# Side-chain swaps in a minibinder against an ATP-cone protein

The target is an ATP-cone domain-containing protein from the Microgenomates group, and the binder is a helical minibinder of 93 residues. All structures and binding effects here are model predictions, so experiments might show something different.

Target sequence: MNLQVIKRDGSIEEYSEFKIIRVMIAAGLKPDKAQSLTHLITKLLKSNSPLRVSSLEIRDKVIQELKKIDKDVVNLYSWYEKTKE

Starting design: SEEEKEKEKVEEATDSLLALLVHDPEIKKHPLKGKAEKFVKDIMRAVRKMLGKSKKEKKKILREAIEEIYEGTGNKKAMNRAMEIADKFIDEQ

In silico complex, binder last:
């Protein structure tokens, strides 16, 4: 409701933590960790830009945080995001 | 739109199946290091192909994709486990 996502093609959709958590779990992150990390990422994104964020900004922030945790998860997440283009 | 609903359905099913495969202990013993791109791409393609098919056809599509993913790896136990997971995934749809 609050944060809008500007996708690569210029279309706009509502920000969804559920979608981010789902992809993190698919990349191999444990559900509890995916939830807590996504909450942190949401806070960081909103503090920087409370109304809008690009999908690329979200991806980059997720990758930054995943690098601190597990390189194998980063690799799968990065590639998975690539296949969605 | 109908196109966007179909895309979301494919992504949700792909995410669910990948989560089951990636977290499985037997599959984790034999990681597809260096082949992550092929793994995700082939699974997503298979999920897209199975839209509108019978359960029997969906299982065949997923089994063929899994066979291709593990082709030449020698990881027969992991391949068989992935096929079991895929069959169960379809049965529970």
């Amino acid at each position: 409701m609050n944060l809008q996502v500007i996708k690569r093609d210029g279309s706009i959709e509502e920000y969804s933590e559920f979608k981010i958590i789902r992809v993190m779990i698919a990349a191999g992150l444990k559900p509890d960790k995916a939830q807590s990390l996504t909450h942190l990422i949401t806070k960081l994104l909103k503090s920087n830009s409370p109304l809008r964020v690009s999908s690329l900004e979200i991806r980059d922030k997720v990758i930054q945080e995943l690098k601190k945790i597990d390189k194998d998860v980063v690799n799968l997440y990065s590639w998975y995001e690539k296949t969605k283009e | 739109s109908e196109e966007e609903k179909e895309k979301e359905k494919v992504e949700e099913a792909t995410d669910s199946l990948l989560a089951l495969l990636v977290h499985d202990p037997e599959i984790k013993k034999h990681p597809l290091k260096g082949k992550a791109e092929k793994f995700v791409k082939d699974i997503m393609r298979a999920v897209r192909k199975m839209l509108g098919k019978s359960k029997k056809e969906k299982k065949k599509i997923l089994r063929e994709a899994i066979e291709e993913i593990y082709e030449g790896t020698g990881n027969k136990k992991a391949m068989n486990r992935a096929m079991e997971i895929a069959d169960k995934f379809i049965d529970e749809q």

The starting design rests on the target through its first and third helices. On helix 1, E8 and D15 form salt bridges with target R22, and D15 also hydrogen-bonds to target Y80. Binder T14 and L18 lie against that tyrosine, E11 against target K84, and A19 against target I25. Binder H23 hydrogen-bonds to the backbone of I25 and touches target G28.

On helix 3, A36 meets target L76, while E37, V40 and K41 gather around target W79. Binder V40 and M44 also touch Y80. Each trial applies its swaps to the best design so far and is compared with it.

Trial 1. With E11P and A19V, the design is predicted to bind more weakly. Binder E11 and A19 originally rest on target K84 and I25, but the variant has no reliable placement, so its new contacts are unknown. Proline lacks the backbone hydrogen that a mid-helix position needs, and valine may crowd a spot where alanine fits. Either could be responsible.

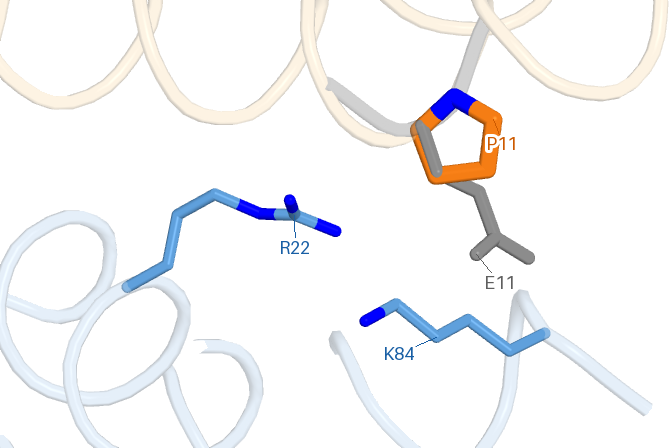
E11P overlaid on the earlier pose near target R22 and K84, with the old side chain gray, the new one orange and target residues blue. Each close-up shows one of several predicted models, with close polar atoms joined by dashes; the text goes by what most predictions agree on, which may be fewer bonds.

Trial 2. Swapping in E8Y and A36I is computed to be unfavorable. Tyrosine has no negative charge to continue the salt bridge from binder E8 to target R22, and isoleucine needs more room than the alanine beside target L76. These explanations are inferences from the starting structure, because the variant's position on the target is uncertain.

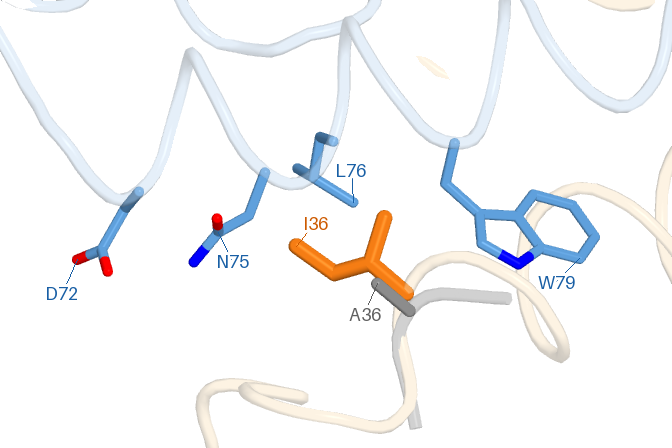
A36I overlaid on the earlier pose, with target D72, N75, L76 and W79.

Trial 3. E8R and L18Y go in together, and predicted affinity decreases. The first swap reverses a charge that faces target R22, which could turn attraction into repulsion. The second puts a rigid ring where leucine lies against target Y80. No dependable pose emerges to show which matters more.

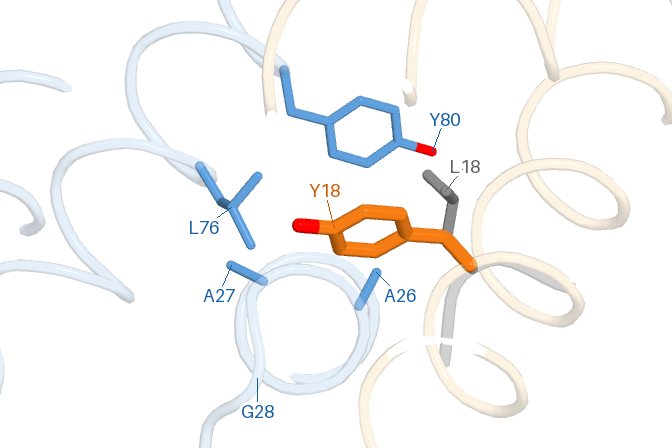
L18Y overlaid on the earlier pose, near target A26, L76 and Y80.

Trial 4. The variant with K7Q and E12D is expected to be a weaker binder. Binder K7 only grazes target K84, as E12 does target R22, and the variant cannot be placed with confidence. Such light contacts do not explain the result, although aspartate's lower preference for helices may contribute.

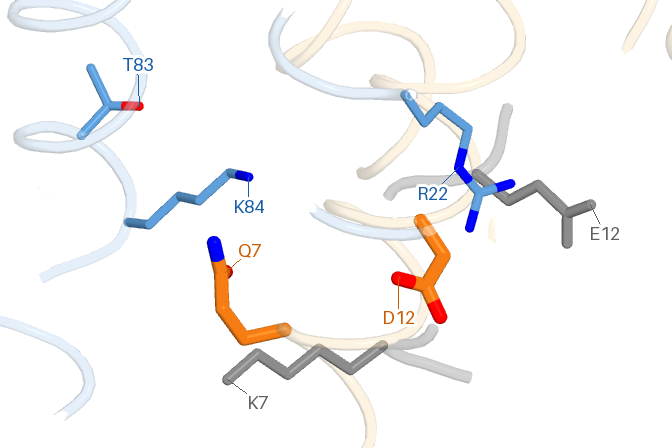
E12D and K7Q, with target R22, T83 and K84.

Trial 5. After H23I and E37D, the design is predicted to bind worse. Isoleucine's side chain cannot hydrogen-bond to the backbone of target I25 as histidine's can, and aspartate has less length than glutamate to lay against target W79. Both losses are plausible, but the new pose is too uncertain to confirm them. The starting design remains the best design so far.

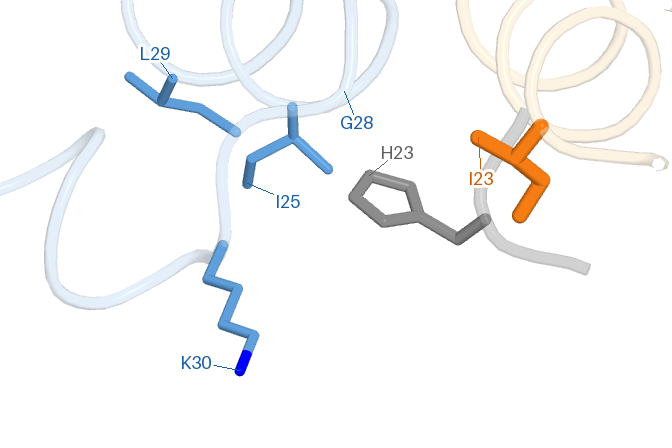
H23I, with target I25, G28, L29 and K30.

Trial 6. With L18M and A36P, the design is predicted to bind far more tightly. Binder M18 keeps leucine's contact with target Y80 and also reaches target A26. P36 lies against target W79, whereas alanine meets L76. Binder T14 and M44 lose their contacts with Y80.

Flexible methionine may fit better between the two target helices, and proline, usually easier to accommodate near the start of a helix, offers a ring to set against tryptophan. Neither swap can be credited alone, and both are carried forward.

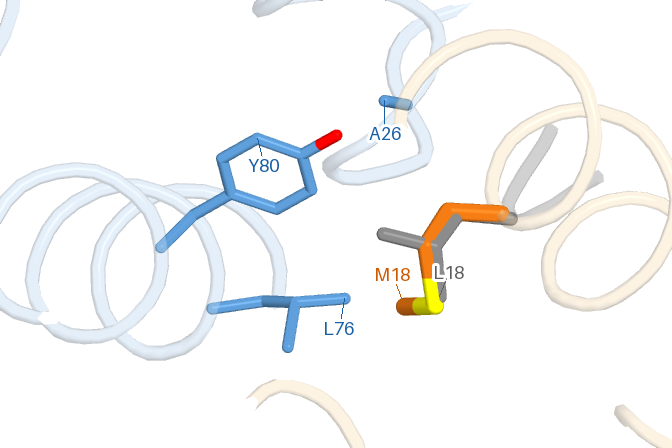
L18M, with target A26, L76 and Y80.

Trial 7. E8N and E11L come next, and predicted affinity decreases sharply. In the best design so far, binder E8 forms salt bridges with target K19 and R22, whereas neutral N8 finds no lasting partner. L11 rests on target K84 as glutamate does, but offers it no opposite charge. Losing two acids beside these basic residues is a likely cause.

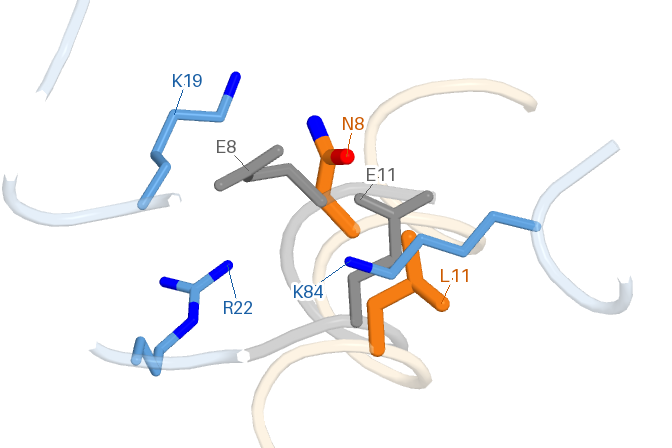
E11L and E8N, with target K19, R22 and K84.

Trial 8. The pair T14I and D15N is computed to be strongly unfavorable. Binder T14 only brushes target Y80, but D15 hydrogen-bonds to it and forms salt bridges with target R22 and K84. Asparagine keeps aspartate's size and drops its charge, which suggests that the charge matters. The variant has no trustworthy pose, however, and the bulkier I14 may share the blame.

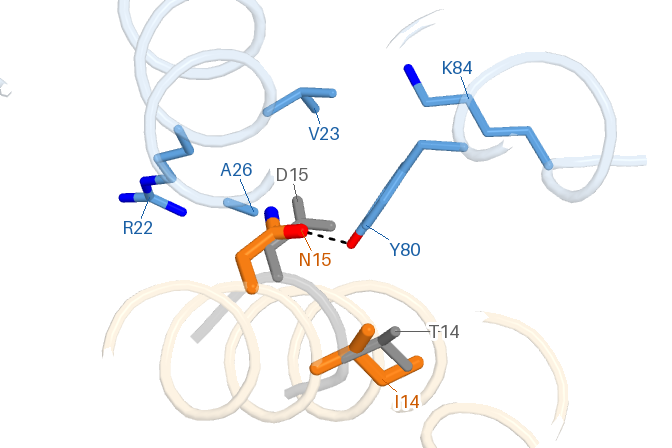
D15N and T14I, near target R22, Y80 and K84.

Trial 9. Carrying E12Y and H23F, the design is expected to be a much weaker binder. Before the swaps, binder E12 pairs with target R22, and H23 hydrogen-bonds to the backbone of target I25 and L29. Tyrosine cannot supply the charge, and phenylalanine is a ring without histidine's hydrogen-bonding nitrogens. Either loss might explain why no convincing pose appears.

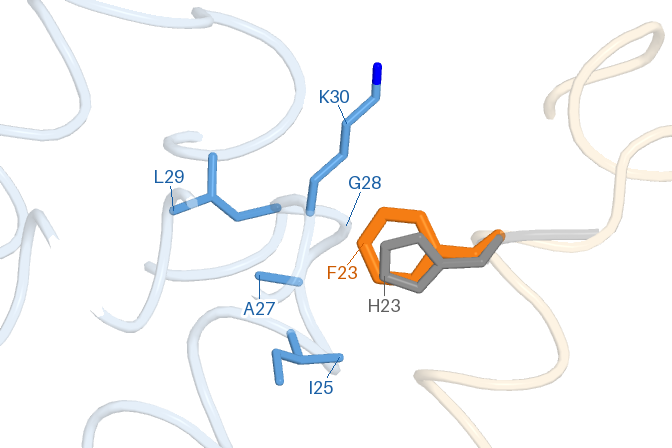
H23F overlaid on the earlier pose, near target I25, G28 and L29.

Trial 10. E11R and E12D yield a design predicted to bind far worse. The contacts hardly explain this: R11 still lies on target K84, D12 keeps the salt bridge to target R22, and binder V22 and P36 even gain contacts with target A26 and L76. One possibility is that a positive charge at position 11 is costly beside K84. A retained contact need not be a favorable one.

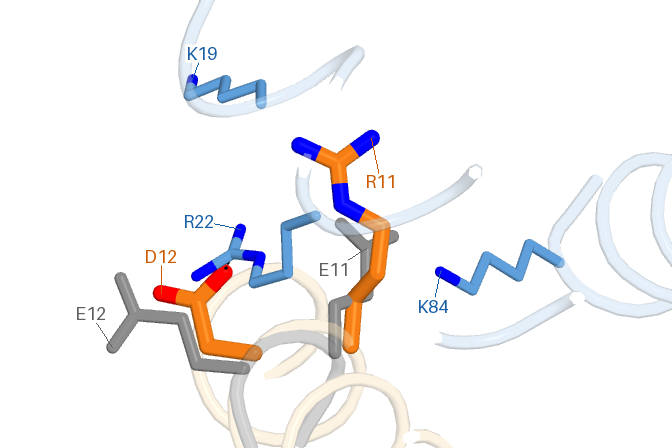
E11R and E12D, with target K19, R22 and K84.

Trial 11. With E8M and D15W, predicted affinity decreases greatly. Binder W15 spreads across target R22, V23, A26, L76, W79 and Y80, but aspartate's salt bridges and hydrogen bonds are gone. M8 gives up glutamate's links to target K19 and R22.

The binder also shifts. It gains some contacts, including a salt bridge from E11 to target R22, while M18 and V40 leave target Y80 and A19 leaves target I25. Broad hydrophobic contact apparently does not make up for what is lost.

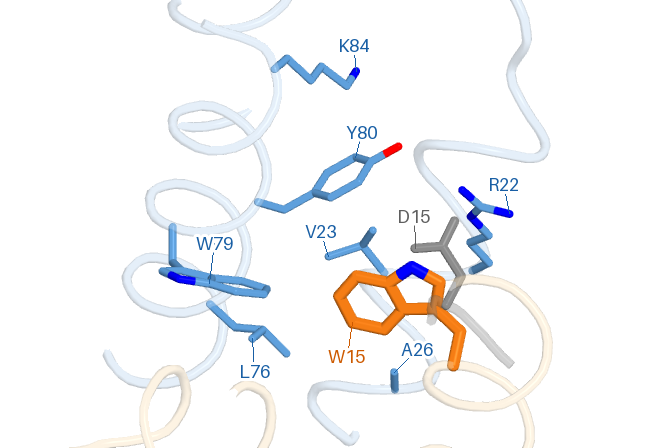
D15W, among target R22, V23, A26, L76, W79 and Y80.

Trial 12. K41R and E64K leave predicted affinity essentially unchanged. Neither binder position 41 on helix 3 nor position 64 on helix 4 holds a persistent contact with the target, before or after. That probably explains why even a charge reversal is tolerated. The variant is set aside, and the design from trial 6 stays the best design so far.

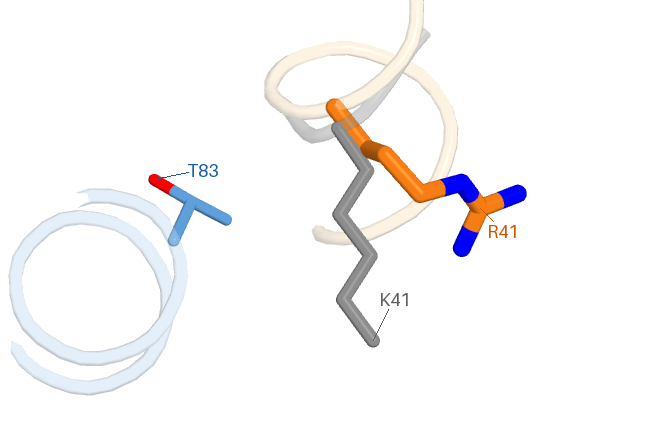
K41R, with target T83.

Trial 13. The design with A19L and E37I is predicted to bind much more weakly. Binder A19 sits against target I25 and E37 against target W79, so greasier side chains might seem to suit both. Yet the variant settles into no clear pose. Leucine may be too large for alanine's space, and branched isoleucine may lie against the tryptophan less comfortably than glutamate.

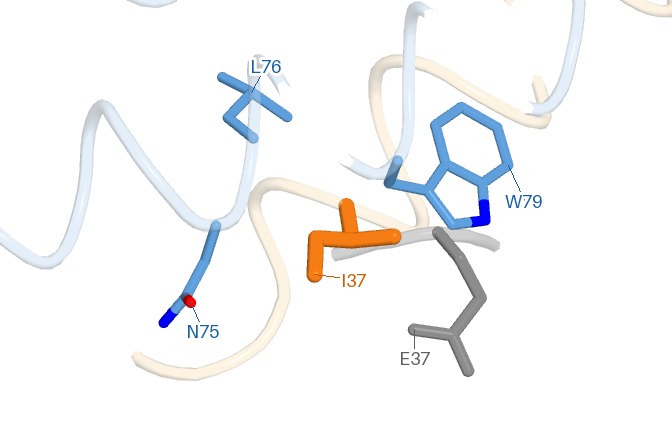
E37I, with target N75, L76 and W79.

Trial 14. With D15E and K41R, predicted affinity increases greatly. Binder E15 keeps the salt bridge to target R22 and a hydrogen bond to target Y80. It gives up the bridge to K84 and the backbone hydrogen bond with Y80, but now touches target A26. R41 only grazes target T83. Elsewhere, binder T14 regains target Y80, K33 pairs with target D72 and F39 meets target L76, while V22 leaves target G28.

Glutamate's extra carbon may preserve the charge pairing while letting the helices settle better. Since K41R makes little difference alongside E64K in trial 12, D15E is the likelier cause, though it is not tested alone. Both swaps are carried forward.

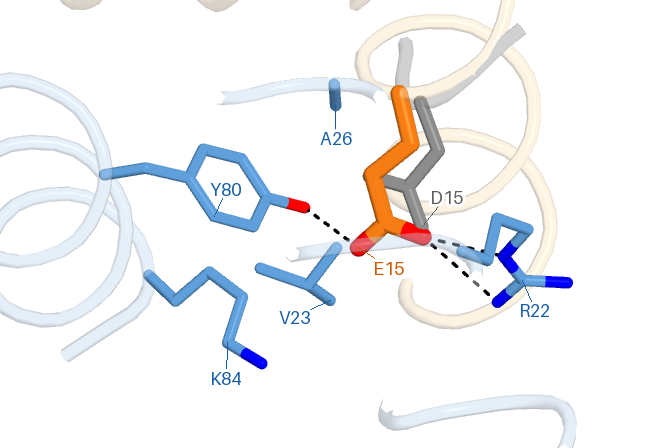
D15E, with target R22, V23, A26, Y80 and K84.

Trial 15. Combining A19L with H23S is computed to be highly unfavorable. Binder H23 hydrogen-bonds to the backbone of target I25 and nestles against I25, G28 and L29, and serine is probably too short to do the same. Leucine again replaces the small alanine facing I25. Crowding there would fit trials 1 and 13, but the variant's placement is too doubtful to tell.

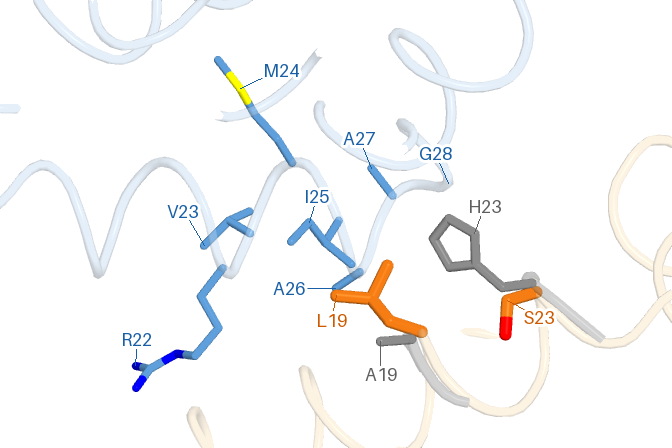
H23S and A19L overlaid on the earlier pose, along the target stretch from R22 to G28.

Trial 16. E37I and M44R produce what is expected to be a far weaker binder. I37 keeps the contact with target W79. Binder M44 lies across target Y80, T83 and K84, whereas R44 holds only T83, albeit with a hydrogen bond. Binder V22 regains target G28, but T14 loses target Y80, M18 loses target L76 and K33 loses target D72. Arginine may suit this site less well than uncharged methionine, although E37I could also contribute.

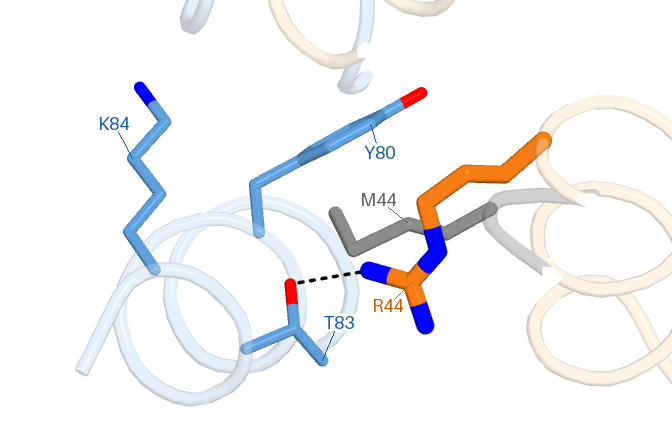
M44R, with target Y80, T83 and K84.

Trial 17. Given E15S and M18L, the design is predicted to bind much worse. Binder S15 hydrogen-bonds to target R22, but lacks glutamate's salt bridge and its hydrogen bond to target Y80. L18 touches target A26 and Y80 yet misses L76, which binder F39 also loses. New links from binder E4 to target K7 and from binder E11 to Y80 apparently do not compensate, and E4 also nears the like-charged target E13. The lost charge and looser packing may both count.

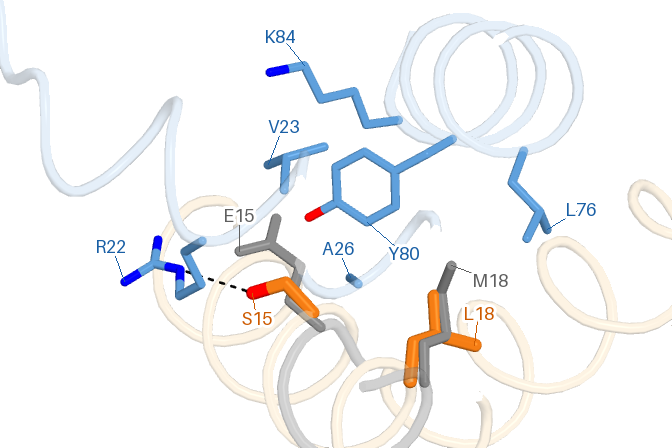
E15S and M18L, near target R22, A26, L76 and Y80.

The best design overall comes from trial 14. It carries D15E, L18M, A36P and K41R, has a confidently modelled interface, and is predicted to bind far more tightly than the starting design.

Final design: SEEEKEKEKVEEATESLMALLVHDPEIKKHPLKGKPEKFVRDIMRAVRKMLGKSKKEKKKILREAIEEIYEGTGNKKAMNRAMEIADKFIDEQ

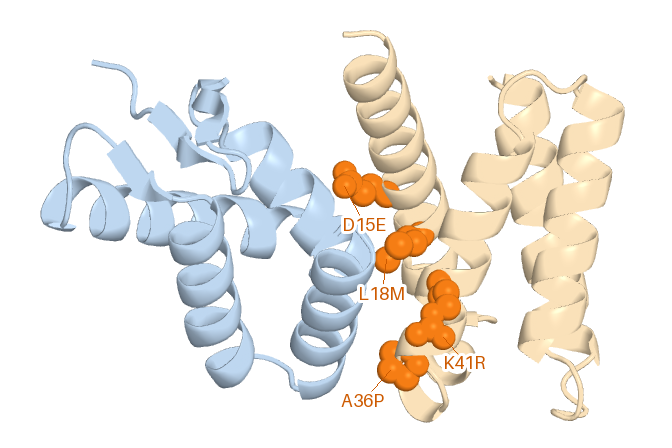
The final complex, with the target pale blue, the binder pale orange and the side chains changed by D15E, L18M, A36P and K41R as orange spheres.

Against this target, the predictions favor an acidic face on binder helix 1. E8 pairs with target K19, E12 and E15 pair with target R22, and E11 lies on target K84. Position 15 is central, and glutamate there combines charge, a hydrogen bond to target Y80 and contact with target A26. Further along, the favored designs keep a small alanine at 19 and a histidine at 23 that can hydrogen-bond to the target backbone.

The predictions also favor closely fitted nonpolar packing over target L76, W79 and Y80. The binder supplies it with flexible methionines at 18 and 44, proline at 36, F39, V40 and the side chain of E37, while its K33 pairs with target D72 nearby.

Because the swaps come in pairs, warnings about single positions remain inferences. With that limit, the predictions argue against removing or reversing the negative charges at binder positions 8, 11, 12 and 15, shortening E12, putting proline in the middle of helix 1, enlarging A19, or replacing H23, E37 or M44 with the residues tried. They favor modest changes in reach and shape that preserve charge pairing over large aromatic side chains added to the interface.